# A helical minibinder against an Acidimicrobiia flavin reductase

The starting design was a 78-residue minibinder that lay with its second and third helices against a flavin reductase family protein from an Acidimicrobiia bacterium. All structures here were computed, and every gain or loss in binding is a prediction, not a measurement.

Target sequence: MTIDPEAFRDVLSNFAASVTVVTARSEDGPVGLTVSAFTSVSLDPPLILICIDHKAGSLHAIRQAGWFTVNFLNAGSGATAMMFASKEIDKFASTPHRPPANERAGPVLTDEHVVSYFECETQQRIQAGDHDIFVALVRAGALVNDTVLPMVYVRRRFAHLEFDT

Starting binder: SEEELLEELIERIREAVEEALKEFDKEEDKKEIRKLAKIFIEYFKENPPQTQEEVEEDFKIFQDALEMVKKRLRRKNQ

Here is the predicted structure of the unmutated complex.
Amino acid sequence: MTIDPEAFRDVLSNFAASVTVVTARSEDGPVGLTVSAFTSVSLDPPLILICIDHKAGSLHAIRQAGWFTVNFLNAGSGATAMMFASKEIDKFASTPHRPPANERAGPVLTDEHVVSYFECETQQRIQAGDHDIFVALVRAGALVNDTVLPMVYVRRRFAHLEFDT
Amino acid sequence: SEEELLEELIERIREAVEEALKEFDKEEDKKEIRKLAKIFIEYFKENPPQTQEEVEEDFKIFQDALEMVKKRLRRKNQ
Repeated sequence: MTIDPEAFRDVLSNFAASVTVVTARSEDGPVGLTVSAFTSVSLDPPLILICIDHKAGSLHAIRQAGWFTVNFLNAGSGATAMMFASKEIDKFASTPHRPPANERAGPVLTDEHVVSYFECETQQRIQAGDHDIFVALVRAGALVNDTVLPMVYVRRRFAHLEFDT
Repeated sequence: SEEELLEELIERIREAVEEALKEFDKEEDKKEIRKLAKIFIEYFKENPPQTQEEVEEDFKIFQDALEMVKKRLRRKNQ
């Protein structure tokens, strides 16, 4: 017996997470999708992971590329988050971006939408239920905008942080 | 109710789209604006606002996306 699916989603929705846009190269131009399933894994070596749904349109390209960029969105970037959650929008045409330092990674979204980014090389891919886990080595990254706080996803909503004091 | 809040949001999105369509002559540009609205409406139907404050937040997200698309279309047409 496992948890009821609706109960699982309800409890999980109260887990606050950063909102990212994961980008990668493909033969047909860049791909990207909104990902909230991100965590740090290791400091030495510097590892992170992301989880990508098997139904995601960008999954094949990310598997094949072996590299991706994680763009951490700032508060107020709900439109960007929504556009990259859709398969049907010409998202890169409407979203400013630049090439990564490591040419094999995905585009870096520009300052207005990004607090920071990691350019990542996949080290291990694990199939886990209806998702793939990509454990990746961080090859490059930077803080690009520290004037706006990161975006948070919680209770199925995009939110911004407010400190207690 | 949840249903009433969602209907308000959708109605406001449609009104914003109607105003935006007046700014563009090309059917391909209008088609992009309508497609954006369709995508956002489908998302909000699956994730409906639960309070009036959430309606305002959701509408603002759509307005921002609409402005991003309008900016690109204006640049394309120059």

In the middle of the interface, the binder's Phe40, Tyr43 and Phe44 gathered around the target's Met82, while Ile61 rested on the target's Gly78, and Ala65 and Met68 on its Met83. On one flank, binder Ile39 lay against a target loop carrying Ser86, Glu88 and Ile89, and binder Lys35 hydrogen-bonded to the Glu88 backbone. At one end of helix 3, Glu54, Glu57 and Asp58 formed salt bridges with the target's Arg157. At the other, Arg72 leaned on the target's Ala93 and Ser94, hydrogen-bonding to the serine.

Each mutant was made from the best design so far, called the parent, and compared with it. Changes came in pairs, so assigning an effect to either one is an inference.

## The Met82 patch and the Arg157 strand

F40W/E57D was expected to hurt binding. At binder position 40, tryptophan kept the phenylalanine's contact with the target's Met82 and spread onto Met83 and Ile89. Asp57, a methylene shorter than glutamate, lost the salt bridge and only grazed the target's Arg157. The extra hydrophobic contact may not have repaid the lost charge pair, or the larger ring may have fitted less comfortably.

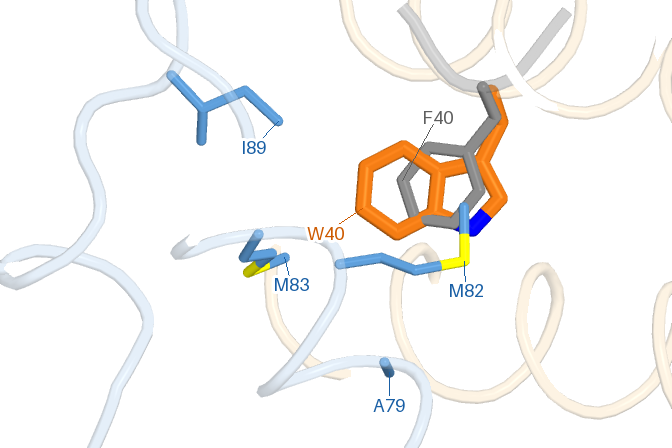
F40W beside the target's Ala79, Met82, Met83 and Ile89, with the old side chain in gray, the new one in orange and target residues in blue. In every panel, a dashed line is a polar contact in that particular model; a bond that most other predictions lack is treated as absent in the text.

F40V/E57W was predicted to hurt badly. The binder's Val40 still touched the target's Met82, though valine offers much less surface than a phenyl ring. Trp57 traded the salt bridge with the target's Arg157 for a hydrogen bond to the Phe158 backbone. A thinner hydrophobic center and a missing charge could both have contributed.

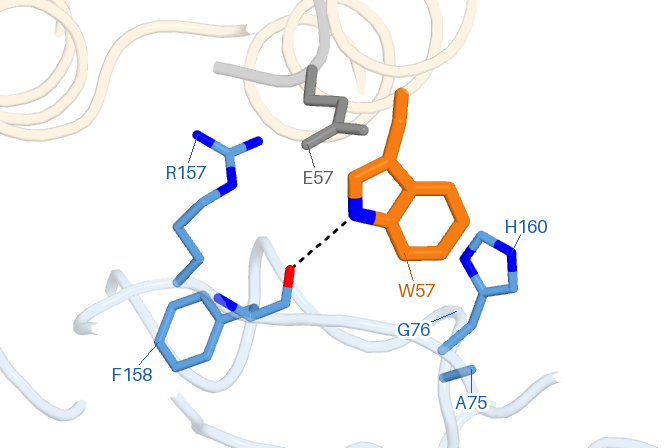
E57W with the target's Arg157, Phe158 and His160.

## The Glu88 loop, Met83 and Ser94

For K35H/M68F, the expected harm was large. In the parent, Lys35 had reached the target's Glu88 and Met68 had lain on its Met83, but the mutant could not be placed on the target with confidence, so its contacts cannot be interpreted. Both changes put a rigid ring where a flexible chain had been, which might be hard to accommodate.

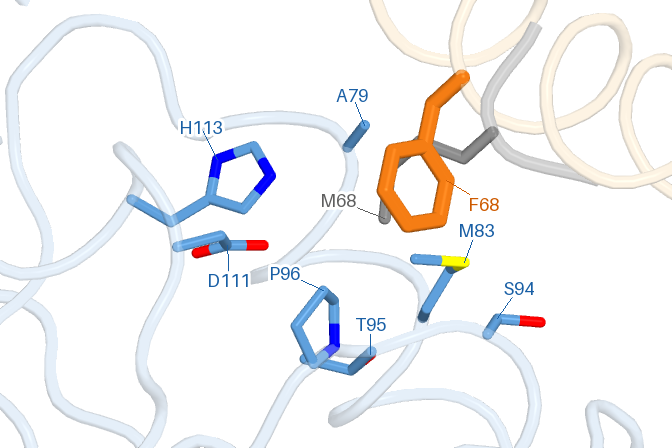
M68F among the target's Ala79, Met83, Ser94, Thr95 and His113.

L36M/R72L was also expected to hurt, though less severely. The binder's Met36 settled against the target's Ile89, which leucine had only brushed. Leu72 stayed on the target's Ala93 and Ser94 but could not replace the arginine's hydrogen bond. This partly polar edge may prefer a side chain that can donate one.

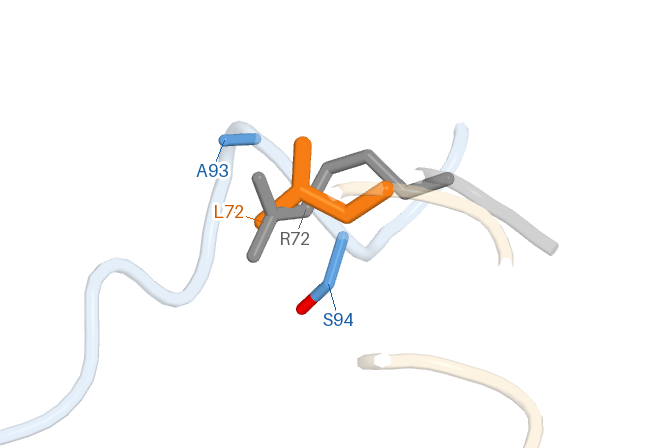
R72L next to the target's Ala93 and Ser94.

## Around Arg157 and the start of helix 3

The prediction for F44M/P49Y was that it would hurt considerably. Binder Met44 made no lasting target contact where phenylalanine had covered the target's Met82. Tyr49, in the loop before helix 3, came only as near the target's Arg157 as proline had. Binder Tyr43 gained a hydrogen bond to the target's Arg156 backbone, but Glu54 lost its salt bridge. Uncovering Met82 and loosening a proline-stiffened loop are both plausible costs.

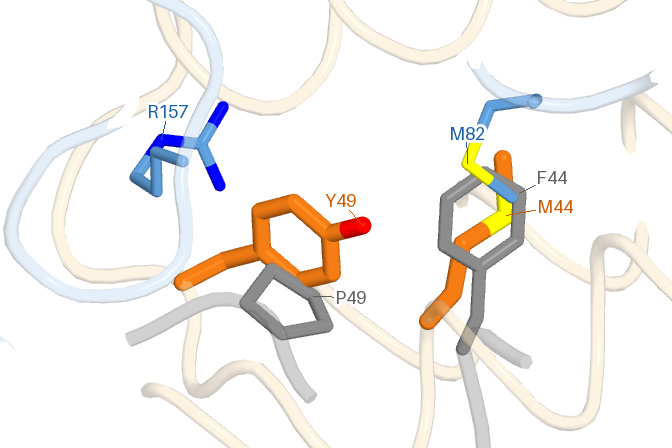
P49Y and F44M with the target's Met82 and Arg157.

E54R/D64A was expected to hurt a great deal. Binder Arg54 put a positive charge close to the target's Arg157 in place of a salt bridge, and the bridge from Asp58 disappeared as well. Position 64 remained marginal, with alanine skimming the target's Ala79 where aspartate had skimmed Gly76 and Ala79. Charge repulsion is the likelier explanation.

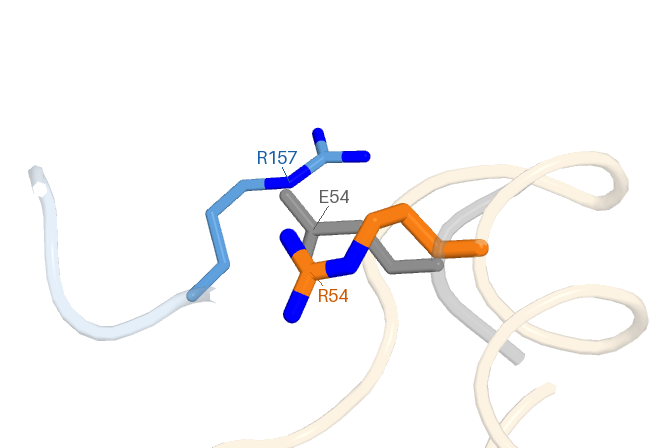
E54R beside the target's Arg157.

E54H/A65G was expected to help, and it became the new parent. The binder's His54 gave up the salt bridge but still lay against the target's Arg157, with Glu57 and Asp58 left to balance the charge. Gly65 had only a light touch on the target's Ala79 and Met83, whereas alanine had sat firmly on Met83. Meanwhile, binder Leu36 gained contact with Met83, and Phe40 with Ala79. Glycine usually destabilizes a helix, but removing the methyl group may have let these surfaces settle closer. An imidazole can also lie comfortably against arginine, so either change might have been responsible.

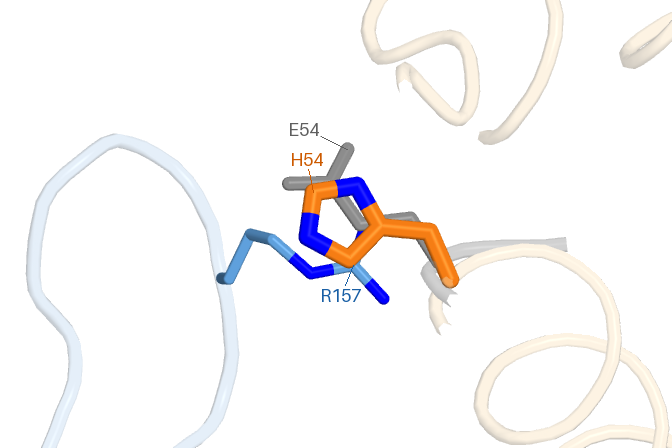
E54H beside the target's Arg157.

On that background, E57W/D58W was predicted to hurt sharply. Binder Trp57 rested on the target's Phe158 and Trp58 on its Arg157, at the price of both remaining salt bridges. Binder His54 lost contact with that arginine, and Leu36 and Phe44 came away from the target's Met83 and Met82. The bulky rings seem to have disturbed the wider fit while leaving Arg157 without an acidic partner.

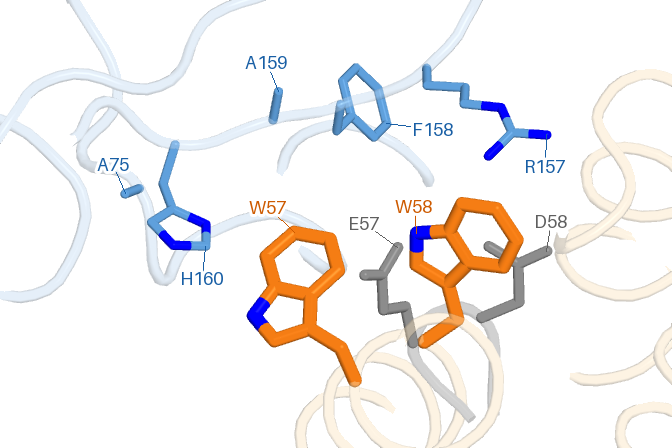
D58W and E57W with the target's Arg157, Phe158, Ala159 and His160.

## The two ends of helix 3 and the neighboring loop

H54F/M68Y carried a large expected penalty. Like histidine, binder Phe54 lay on the target's Arg157. Tyr68, however, left the target's Met83 for Ala79, Asp111, Glu112 and His113, hydrogen-bonding to Asp111, and the whole binder shifted. New contacts appeared, including a salt bridge from binder Lys38 to the target's Glu88, but Leu36, Phe44 and Ile61 lost their respective holds on the target's Met83, Met82 and Gly78. The tyrosine probably could not fit where methionine had.

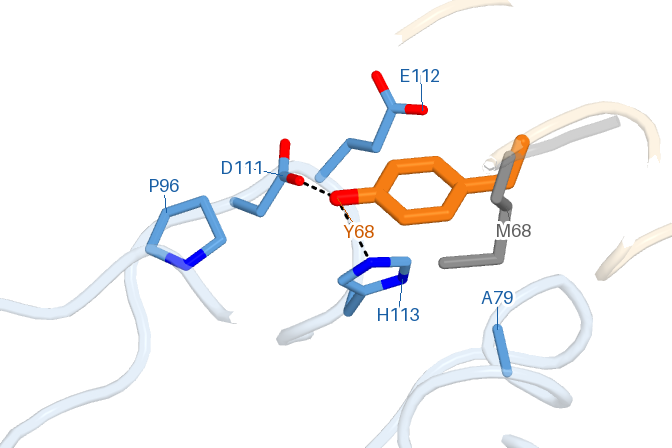
M68Y, with the old binder laid onto the new pose, near the target's Ala79, Asp111, Glu112 and His113.

I39V/R72H was expected to help and was carried forward, so the parent now held E54H/A65G/I39V/R72H. Though smaller than isoleucine, binder Val39 kept its contacts with the target's Ser86, Glu88 and Ile89. His72 stayed against the target's Ala93 and Ser94, with its hydrogen bond going to the Ala93 backbone instead of Ser94. Binder Phe40 now also reached the target's Met83, and Met68 its Thr95. More compact side chains at the edges may have allowed the center to seat better.

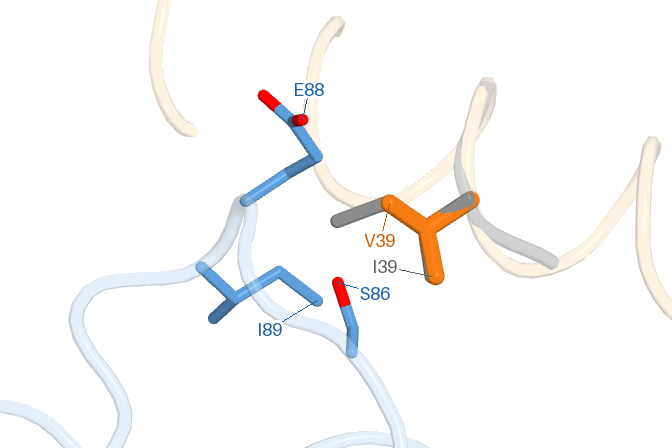
I39V against the target's Ser86, Glu88 and Ile89.

## The helix bearing Ala79, Met82 and Met83

Against this parent, L36M/M68Y was expected to hurt heavily. Binder Met36 again settled on the target's Ile89, where leucine had been only loosely near Met83 and Ile89. Tyr68 exchanged the methionine's firm contacts with the target's Met83 and Thr95 for glancing ones with Ala79, Thr80, Met83, Ser94 and His113. Tyr68 had now accompanied a large loss with different partner changes, making it the stronger suspect.

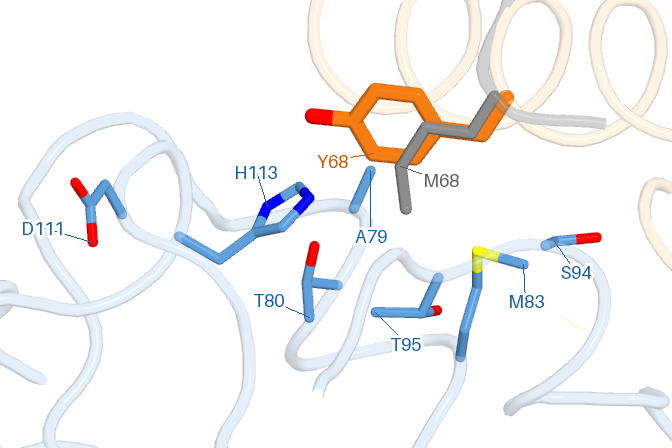
M68Y among the target's Ala79, Thr80, Met83, Ser94, Thr95 and His113.

F44Y/D64E was predicted to hurt. Despite differing from phenylalanine by only a hydroxyl, binder Tyr44 did not hold the contact with the target's Met82. Glu64 stayed as remote from the target's Gly76 and Ala79 as aspartate had been. Binder Lys35 and Val39 also slipped off the target's Glu88, and Phe40 off Ala79. The hydroxyl may have steered the ring away from its hydrophobic site.

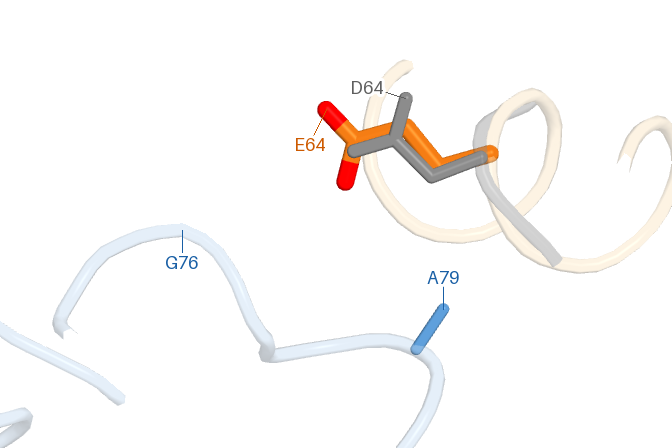
D64E near the target's Gly76 and Ala79.

A steep loss of binding was expected from F40R/H54N. Binder Arg40 touched only the target's Met82, where phenylalanine had spanned Ala79, Met82 and Met83. Asn54 stayed against the target's Arg157. Binder Ile61 moved from the target's Ala79 to Met82 and Met68 picked up Ala79, while Val39 left Ser86 and Tyr43 lost a hydrogen bond that it made to the target's Tyr153 in the parent. Placing a charge in the hydrophobic center was probably the main cost.

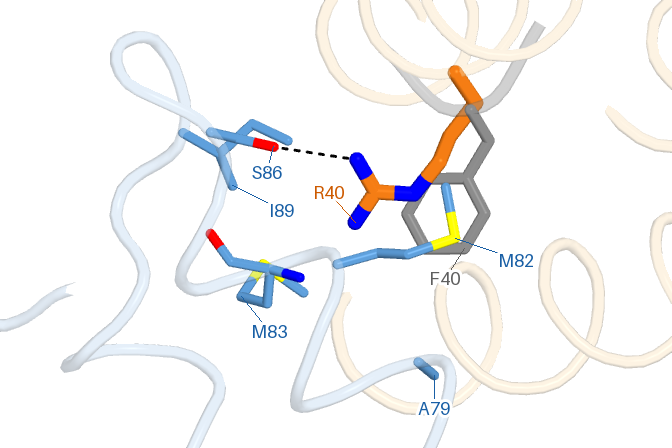
F40R with the target's Ala79, Met82, Met83, Ser86 and Ile89.

M68V/R75A was expected to hurt greatly. Binder Val68 touched the target's Ser94 but abandoned Met83 and Thr95, and Ala75 lost the arginine's faint contact with the target's Ala93. Since Arg75 had done so little at the interface, the likelier problem was that a short, branched valine could not cover the same ground as methionine.

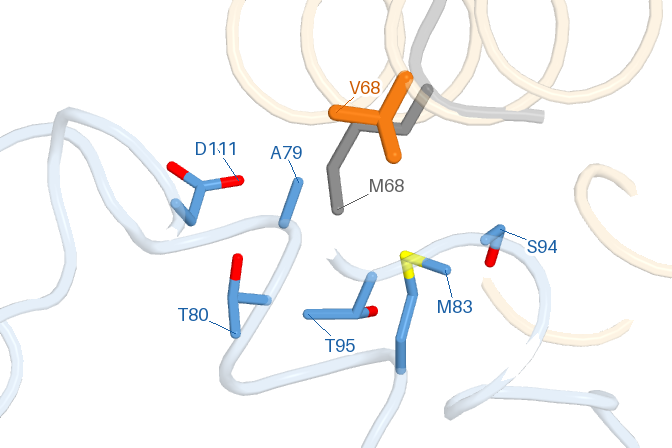
M68V among the target's Ala79, Met83, Ser94 and Thr95.

## The Ser86 loop and Ser94

V39S/V69N was expected to hurt. Binder Ser39 hydrogen-bonded to the target's Ser86 and stayed on Ile89, but lost the valine's packing against Ser86 and Glu88. Asn69 hydrogen-bonded to the target's Ser94, where valine had only grazed that residue and Met83. Binder Tyr43 lost its bond to the target's Tyr153, and Met68 its contact with Thr95. The new hydrogen bonds must compete with water and apparently did not repay those losses.

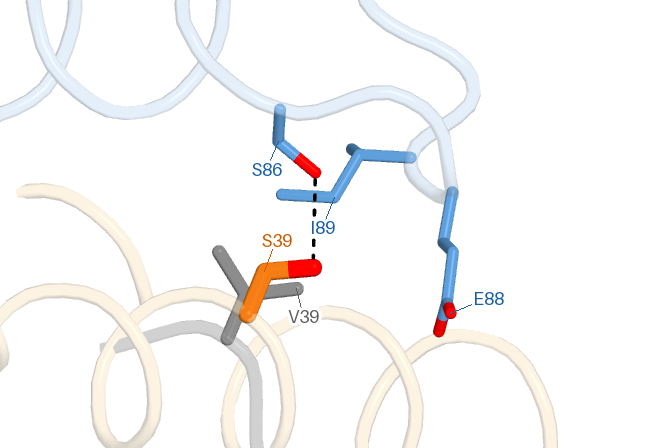
V39S against the target's Ser86, Glu88 and Ile89.

For V39D/V69I, the prediction was likewise that it would hurt. Binder Asp39 kept the valine's contacts and added hydrogen bonds to the target's Ser86 and to the backbone of Lys87 and Glu88. Ile69 made firmer contact with the target's Met83, and binder Leu36 with Ile89. Yet the Tyr43 bond to the target's Tyr153 and the Met68 contact with its Thr95 were again lost. Partly burying a carboxylate beside the target's Glu88 may have cost more than the added contacts returned.

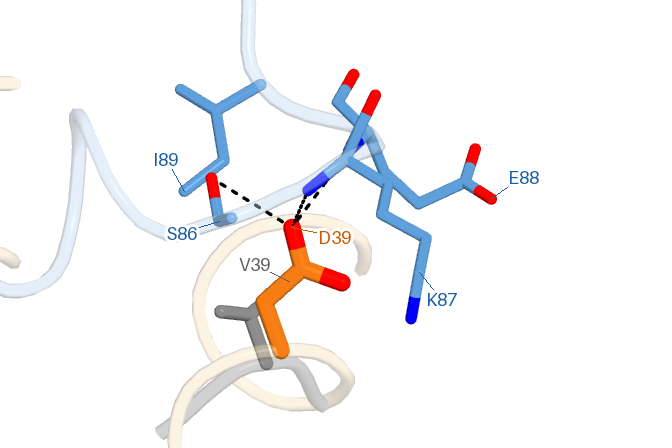
V39D against the target's Ser86, Lys87, Glu88 and Ile89.

## What this target wants

The best design overall carried I39V/E54H/A65G/R72H. It was predicted to bind far better than the starting design, with a confidently modelled interface.

Final binder: SEEELLEELIERIREAVEEALKEFDKEEDKKEIRKLAKVFIEYFKENPPQTQEHVEEDFKIFQDGLEMVKKHLRRKNQ

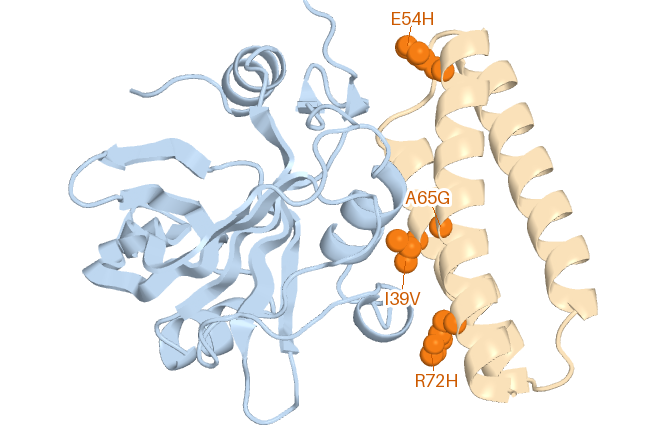
The whole final complex, with the target in pale blue, the binder in pale orange and the side chains that differ from the start as orange spheres.

The predictions favor a closely fitted hydrophobic center over the target's Gly78, Ala79, Met82 and Met83. The binder supplies it with phenylalanines at 40 and 44, Ile61, and Tyr43, which also hydrogen-bonds to the target's Tyr153. Position 68 appears to need a slender, flexible methionine to reach the target's Met83 and Thr95, as every mutant with a ring or valine there fared much worse.

At the target's Arg157, the models favor acidic side chains at binder positions 57 and 58, with the reach of glutamate at 57. Histidine at 54 did well together with glycine at 65. At the edges, the favored pairing was a compact valine at 39, against the target's Ser86, Glu88 and Ile89, with a hydrogen-bonding histidine at 72 by its Ala93. Binder Lys35 remained on the target's Glu88.

The predictions argue against a positive charge at binder position 40 or 54, tryptophans in place of the acidic pair, and serine or aspartate at 39, although each was tried only alongside another change. Added contacts and hydrogen bonds did not ensure better predicted binding. Both improvements drew Phe40 onto more of the target's central helix while preserving the salt bridges from Glu57 and Asp58.